The target is a putative quinol monooxygenase from Sphingobium, with the sequence: MIARHYIIHARQGEEKSVKAGLVELVELARSTPGCRGIDLLHDLDNGCRFFFLETWESVEAHKSAVNPDASALLARLIPLFDGRPEAAYCGKVSTA

Its site combines a partly hydrophobic helix, loops bearing charged residues and neighbouring strands. The binder is an antibody Fv that starts as: VH: EVQLLESGGGLVQPGGSLRLSCAASGFTKPTFVDSWVRQAPGKGLEWVSAIVDVFYVTYYADSVKGRFTISRDNSKNTLYLQMNSLRAEDTAVYYCAKADRNLVYWGQGTLVTVSS VL: DIQMTQSPSSLSASVGDRVTITCRASQSIRNFLNWYQQKPGKAPKLLIYAATSLQSGVPSRFSGSGSGTDFTLTISSLQPEDFATYYCQQNRDGPPTTFGQGTKVEIK

Structure prediction before any mutation:
């Protein structure tokens, strides 16, 4: 079990559109084989910033995943992002 | 110093193929959107294709869909455009561009001539 | 696709003139508009991003205005190095998606 972590910034004035699109992306993407869940968080101090936190069985499962509907939605959302998202593969170190 | 160097242009017959490369150097952090933009002789700028980092989503102009394929090799810091089934109207200078927000870097261009 | 229409297609002007170039989008692009300058044999250079924001290193005689569908690039006092072709580009609907046809600014 690993996490795929994204930090996404919406372009100024597109915060609502990006939020709505990312909510829809969660619905489309959460059923992808190998995906164990997705949490979408909205930064309370920065209305443009979103955390898209995926849990996957493995790094290989994420890299080989195929979901055409989610990919098509993502392609339409990407122009609304402000710059390159931060992204990482993460392993859990501690659970309290 | 950031540099983008295109290569792979040349003279090719209609129906032929070429592969363009854009070698990148001097970047201290990755860009988000990498693009090919072309300009036919005496004409304006025409966007051709883009690939975004992180997600590797690709985009194509309708005029090139099914014939051109954009790709990148992060280990070589190189952007590619595979051009198949070339037509006379594909004759142009092809520029690579790498962008993140308002930071936009352009190469010098490479000429593709499609002629019998 | 969003169509971008520039006006005029060309103009002649003298050093010191005030020059305006307009760009119209076929549907609203809010402020997702860039202005580029291109000199013969050279790659385009970004002047204005987000419709009104001046790129670092670009002289203050350049300014952008507008939002939605109608945009203007203004050069307040034309200099010899400003004779070039200017392009608007929308980047709301795909990166980067559409350029205007260009406006050539020539010496009178």
């Amino acid at each position: 079990m690993i996490a795929r972590h994204y930090i996404i910034h919406a372009r100024q004035g597109e915060e609502k559109s990006v939020k709505a699109g990312l909510v829809e992306l969660v619905e489309l993407a959460r059923s992808t084989p190998g995906c164990r869940g997705i949490d979408l968080l909205h930064d309370l101090d920065n209305g443009c910033r979103f955390f898209f936190l995926e849990t996957w069985e493995s790094v290989e499962a994420h890299k080989s995943a195929v979901n055409p509907d989610a990919s098509a939605l993502l392609a339409r959302l990407i122009p609304l992002f402000d710059g390159r998202p931060e992204a990482a593969y993460c392993g859990k170190v501690s659970t309290a | 110093e950031v540099q983008l160097l295109e290569s792979g242009g040349g003279l090719v017959q209609p129906g032929g193929s070429l592969r363009l490369s854009c070698a990148a150097s001097g970047f201290t952090k990755p860009t988000f959107v990498d693009s090919w933009v072309r300009q036919a002789p005496g004409k304006g700028l025409e966007w051709v294709s883009a690939i975004v980092d992180v997600f590797y989503v690709t985009y194509y102009a309708d005029s090139v869909k099914g014939r051109f394929t954009i790709s990148r090799d992060n280990s070589k810091n190189t952007l590619y455009l595979q051009m198949n089934s070339l037509r006379a109207e594909d004759t142009a200078v092809y520029y690579c561009a790498k962008a993140d927000r308002n930071l936009v870097y352009w190469g010098q261009g490479t000429l593709v001539t499609v002629s019998s | 696709d969003i169509q971008m229409t520039q006006s005029p297609s060309s103009l002649s002007a003298s050093v010191g003139d005030r020059v305006t170039i307009t760009c119209r989008a076929s549907q609203s692009i809010r402020n997702f508009l860039n202005w580029y300058q291109q000199k013969p044999g050279k790659a385009p250079k970004l002047l204005i991003y987000a419709a009104t924001s001046l790129q670092s290193g670009v002289p203050s005689r350049f300014s952008g205005s507008g939002s939605g569908t109608d945009f203007t690039l203004t050069i307040s006092s034309l200099q010899p190095e400003d004779f070039a072709t200017y392009y608007c580009q929308q980047n709301r609907d795909g990166p980067p998606t559409t350029f205007g046809q260009g406006t050539k600014v020539e010496i009178k």

Heavy- and light-chain residues are prefixed H: and L:, and target residues have no prefix. Numbering is sequential along each chain. All structures and effects on binding are computed, not measured. Each round is compared with the parent, the best design so far.

Round 1 tests H:Val52Gly in CDR-H2, where the valine rests against Ile78. The variant's predicted affinity decreases sharply, and no reliable binding arrangement emerges. Removing the side chain probably costs hydrophobic contact and may loosen the loop.

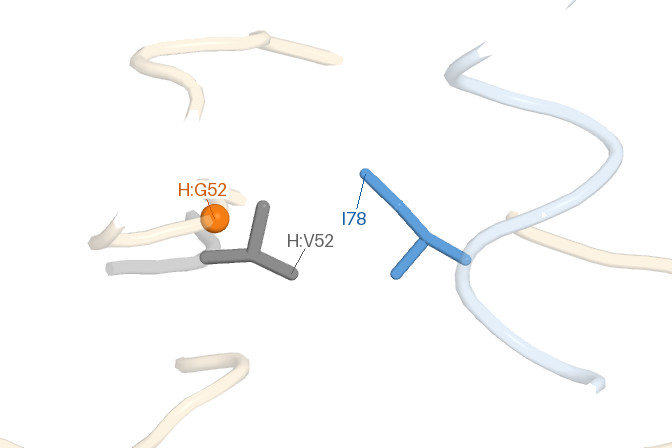
H:Val52Gly is shown beside Ile78, with the old side chain gray, the new residue orange and the target blue. The close-ups each come from a single predicted structure, whose polar contacts are dashed; only those that persist from model to model count as bonds in the text.

Round 2 tests H:Arg101Val/L:Gly94Met. The CDR-H3 arginine forms a salt bridge and a backbone hydrogen bond with Asp82 and contacts Gly83, while the CDR-L3 glycine grazes Pro79. By the model's reckoning, the pair is a large loss for binding. The antibody sits differently, with valine against Glu86 and methionine against Arg84. Either the lost charge or the added bulk could be responsible.

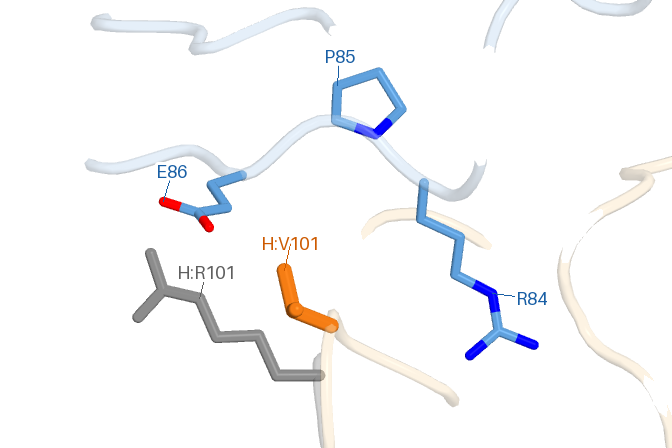
H:Arg101Val is shown with Arg84, Pro85 and Glu86, the parent overlaid on the variant's pose.

Round 3 introduces H:Pro30Glu/L:Asn91Trp. The CDR-H1 proline lies against Arg84, and the CDR-L3 asparagine hydrogen-bonds to Arg11. The variant is expected to bind much less tightly. It cannot be placed with confidence, so any pairing of glutamate with Arg84 remains speculative, and neither substitution can be singled out.

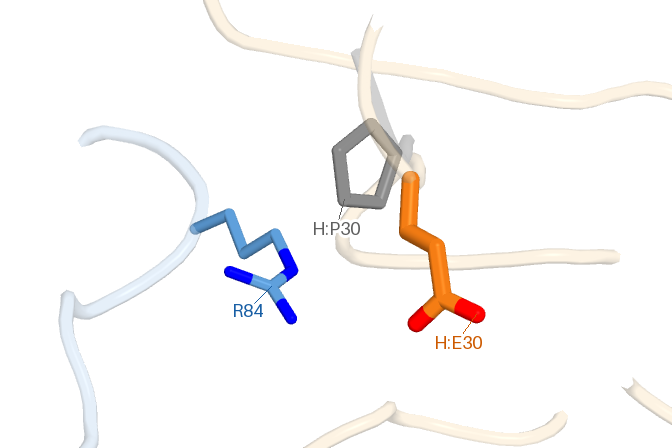
H:Pro30Glu is shown near Arg84, overlaid on the parent's pose.

Round 4 changes the same Arg84-contacting proline alone, with H:Pro30Tyr. Predicted affinity falls steeply, again without a dependable pose. Proline may help shape the loop in this parent, but there are no contacts to explain the result.

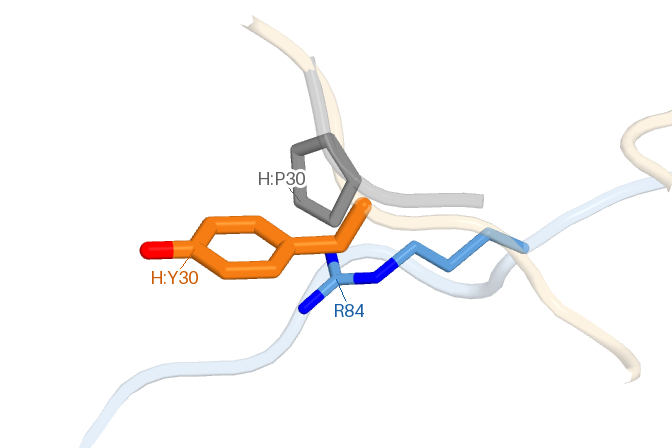
H:Pro30Tyr is shown near Arg84, overlaid on the parent's pose.

Round 5 tests H:Arg101Lys/L:Pro96Lys, replacing the arginine at Asp82 and Gly83 and a CDR-L3 proline with no lasting target contact. The prediction is a gain for binding, and the variant becomes the parent. H:Lys101 still touches both residues, though without arginine's polar bonds, while L:Lys96 makes no consistent contact. Nearby, L:Pro95 gains Ile78. A subtle adjustment of CDR-L3 may contribute, but the two substitutions cannot be separated.

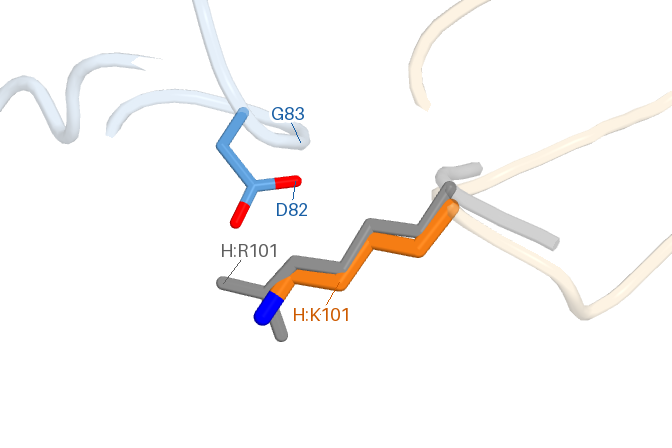
H:Arg101Lys is shown with Asp82 and Gly83.

Round 6 applies H:Asp53Thr to a CDR-H2 aspartate that forms a salt bridge with Arg84. The antibody is expected to bind more tightly, and the substitution is carried forward. Threonine itself has no stable target contact, but new hydrogen bonds link the H:Thr31 backbone to Arg84 and the H:Val54 backbone to Arg4, while some CDR-H2 packing on the helix is lost. The benefit may come from letting neighbouring residues settle differently.

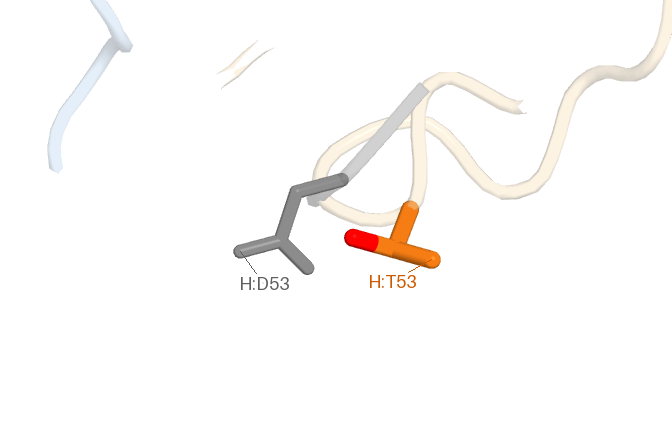
H:Asp53Thr is shown in overlay, with no target residue near enough to draw.

Round 7 tests H:Tyr59Thr/L:Gly94Asp. In this parent, the CDR-H2 tyrosine contacts Ala75 and hydrogen-bonds to the Ser71 backbone, and the glycine bonds to Ala75 backbone to backbone. Computed affinity decreases greatly, and no credible pose is found. Threonine may be too short to reach the helix, or aspartate may disturb the close backbone approach.

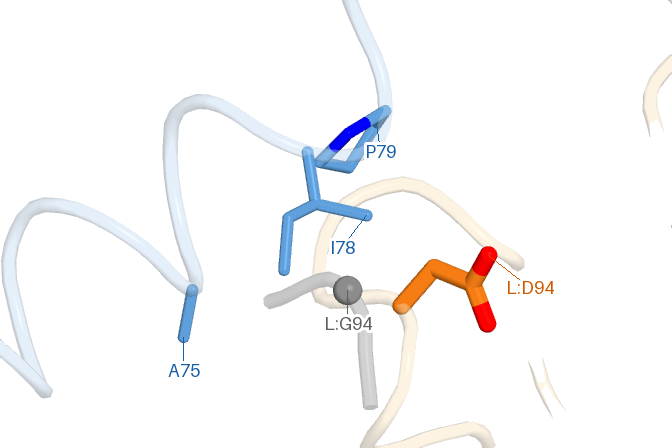
L:Gly94Asp is shown with Ala75, Ile78 and Pro79.

Round 8 returns to the proline beside Arg84 with H:Pro30Trp. As modelled, the change is neutral for binding, and the parent stays. Tryptophan only brushes Arg84, and the H:Thr31 hydrogen bond disappears. Bulk alone therefore cannot explain the tyrosine result, which arises in a different parent.

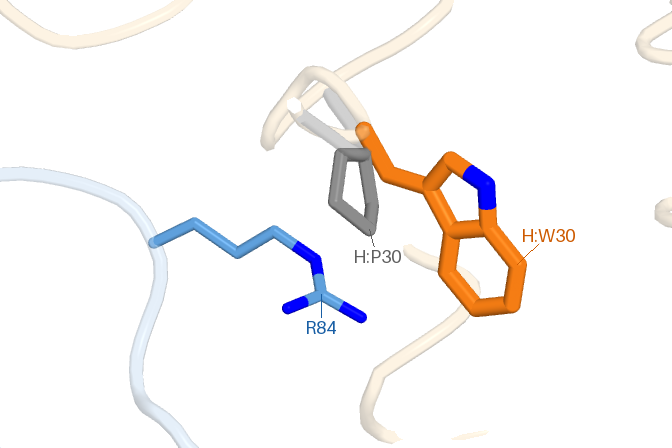
H:Pro30Trp is shown with Arg84.

Round 9 tests H:Phe32Leu in CDR-H1, where the ring touches Ile78, Phe81, Gly83, Arg84 and Pro85. The variant is expected to bind about as tightly and is not adopted. Leucine keeps Ile78 and Arg84, while H:Val54 gains Ala87 and H:Phe55 gains Ile78, which may offset the smaller side chain.

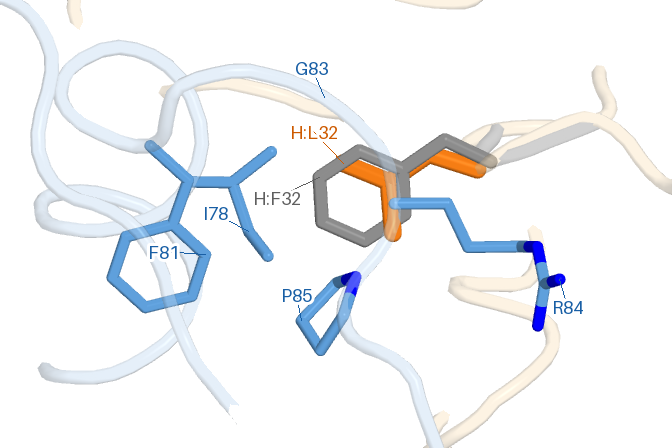
H:Phe32Leu is shown with Ile78, Phe81, Gly83, Arg84 and Pro85.

Round 10 introduces H:Phe55Tyr/L:Arg92Gly. The CDR-H2 phenylalanine sits among Tyr6, Leu74, Phe81 and Pro85, and the CDR-L3 arginine hydrogen-bonds to the Arg76 backbone despite their like charges. Predicted affinity drops sharply, with no trustworthy placement. Burying a hydroxyl among nonpolar groups could be costly, as could losing the arginine's contact and making its loop more flexible.

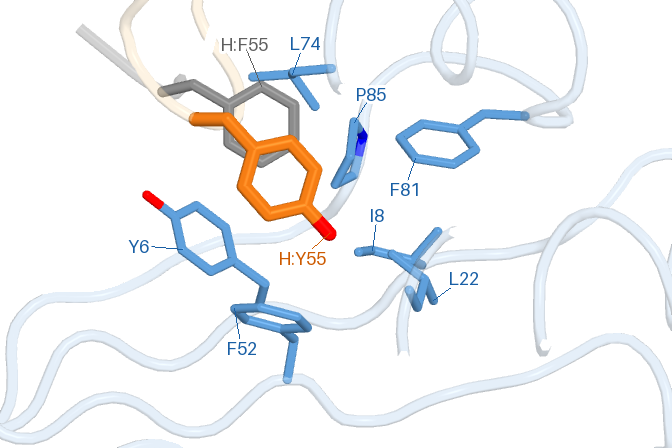
H:Phe55Tyr is overlaid on the parent's pose among residues including Tyr6, Leu74, Phe81 and Pro85.

Round 11 tests H:Thr31Asp/H:Phe32Ile, altering the threonine whose backbone bonds to Arg84 and the ring between Ile78 and Pro85. The calculation indicates a large loss for binding. The pose shifts, aspartate retains the backbone bond, and isoleucine touches only Arg84. Since leucine is tolerated, isoleucine's branching near the backbone or the added charge seems a likelier cause than loss of the ring alone.

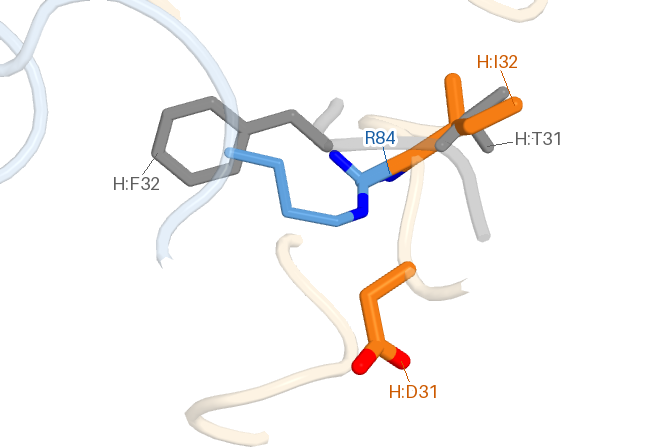
H:Thr31Asp/H:Phe32Ile is shown with Arg84, the parent overlaid on the variant's pose.

Round 12 applies H:Val57Leu/L:Gly94Ile to a CDR-H2 valine touching Leu74 and the glycine bonded to Ala75. The variant is expected to bind less tightly. Leucine keeps Leu74, while isoleucine exchanges the backbone bond for contact with Ile78 and Pro79. A salt bridge that H:Lys101 makes with Asp82 in this parent also disappears. The added packing apparently fails to repay these losses.

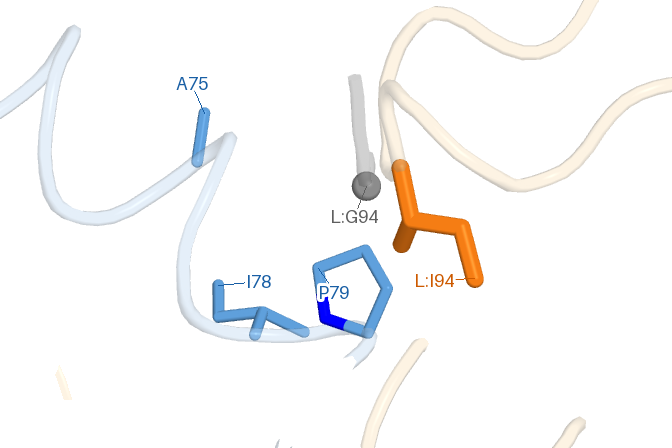
L:Gly94Ile is shown with Ala75, Ile78 and Pro79.

Round 13 tests H:Tyr59Glu, changing only the tyrosine at Ser71 and Ala75. Modelled affinity decreases. Glutamate loses Ser71 and scarcely reaches Ala75, and H:Val57 parts from Leu74. This stretch of helix appears to suit a long aromatic side chain that can donate a hydrogen bond.

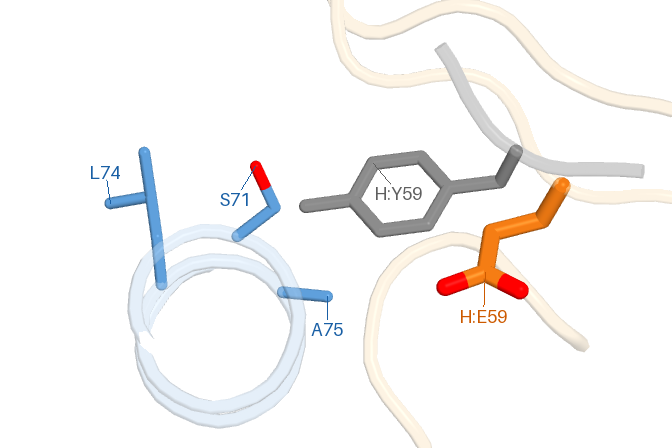
H:Tyr59Glu is shown with Ser71, Leu74 and Ala75.

Round 14 introduces H:Val33Pro/H:Tyr56Arg. The CDR-H1 valine skims Ile78, and the CDR-H2 tyrosine lies against His62, Lys63 and Tyr89. In the model, this is a major loss for binding. The antibody shifts, proline has no persistent contact, and arginine only grazes Lys63. Proline may distort CDR-H1, which loses contacts with Ile78 and Arg84, and a positive charge may be unwelcome beside Lys63.

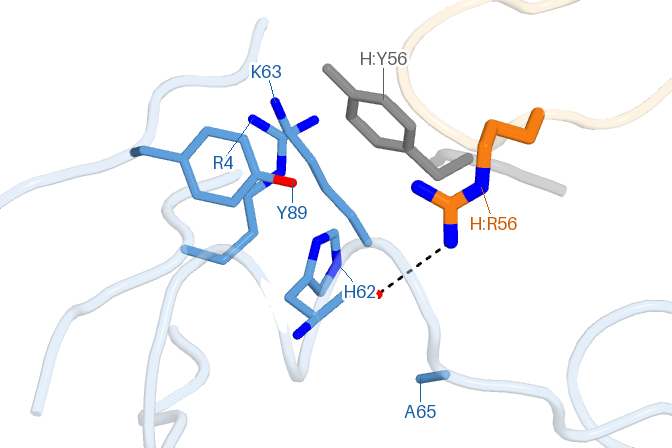
H:Tyr56Arg is shown with Arg4, His62, Lys63, Ala65 and Tyr89.

Round 15 tests L:Phe32Trp in CDR-L1, where phenylalanine rests on Pro79 and Leu80. The substitution is predicted to leave the antibody bound less tightly. Tryptophan contacts Arg11 and Glu14 instead, and both L:Arg92 and L:Asp93 lose their polar bonds to Arg76. The larger ring seems to draw the light chain away from the helix.

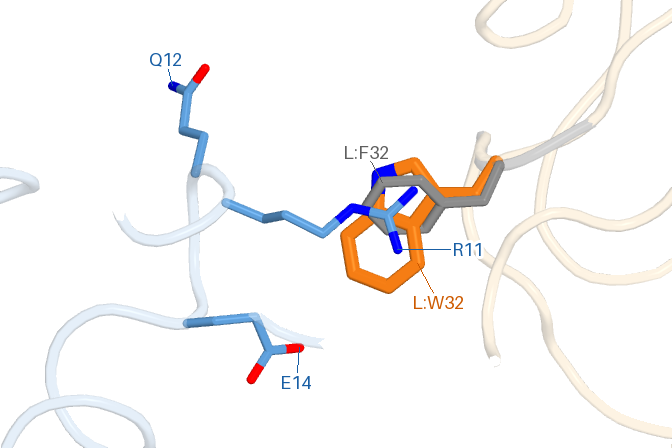
L:Phe32Trp is shown with Arg11, Gln12 and Glu14, the parent overlaid on the variant's pose.

Round 16 applies H:Asp100Tyr to a CDR-H3 aspartate that hydrogen-bonds to the Arg84 backbone. Predicted affinity is roughly maintained, and the parent is kept. Tyrosine lies against Arg84, so packing may compensate for the lost bond.

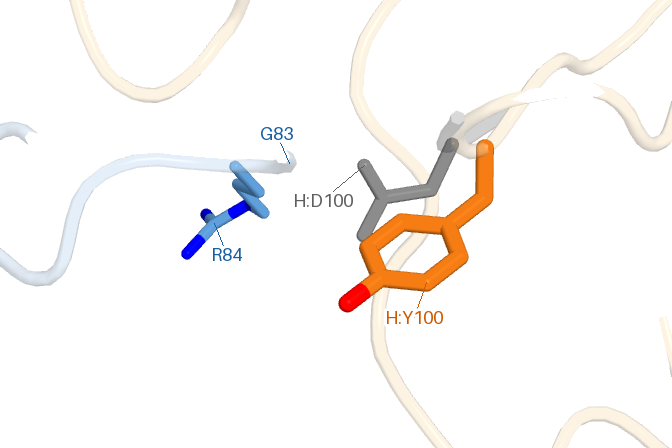
H:Asp100Tyr is shown with Gly83 and Arg84.

The best design comes from round 6 and carries H:Asp53Thr/H:Arg101Lys/L:Pro96Lys. It is predicted to bind far better than the start, with a confidently modelled interface. Its sequence is: VH: EVQLLESGGGLVQPGGSLRLSCAASGFTKPTFVDSWVRQAPGKGLEWVSAIVTVFYVTYYADSVKGRFTISRDNSKNTLYLQMNSLRAEDTAVYYCAKADKNLVYWGQGTLVTVSS VL: DIQMTQSPSSLSASVGDRVTITCRASQSIRNFLNWYQQKPGKAPKLLIYAATSLQSGVPSRFSGSGSGTDFTLTISSLQPEDFATYYCQQNRDGPKTTFGQGTKVEIK

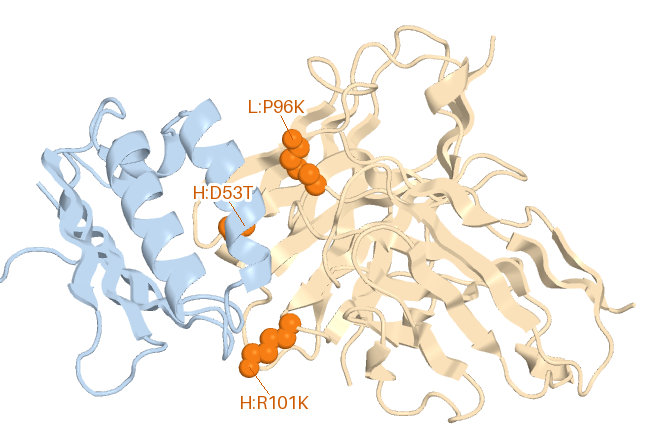
The final complex is shown with the target pale blue, the binder pale orange and the substituted side chains as orange spheres.

Overall, the predictions favor hydrophobic heavy-chain side chains over Tyr6, Leu74, Ile78, Phe81 and Pro85. These are supplied by H:Val52, H:Val54, H:Phe55, H:Val57 and H:Phe32, where leucine also serves. H:Tyr56 and H:Tyr59 add aromatic contacts around this patch. Near Arg84, threonine is preferred to aspartate at heavy position 53, with neighbouring backbone hydrogen bonds apparently worth more than the salt bridge. Heavy position 100 accepts aspartate or tyrosine, and the favored designs keep a positive side chain at heavy position 101 beside Asp82, although lysine's benefit is seen only together with L:Pro96Lys.

On the light chain, the favored arrangement places L:Phe32 on Pro79 and Leu80, pairs L:Arg30 with Glu14 and L:Asp93 with Arg76, and brings the L:Gly94 backbone up to Ala75. Single substitutions argue against H:Val52Gly, H:Tyr59Glu, L:Phe32Trp and, at least in the starting design, H:Pro30Tyr. Every replacement tried at L:Gly94 also accompanies weaker predicted binding, always alongside another substitution, so glycine is the cautious choice there.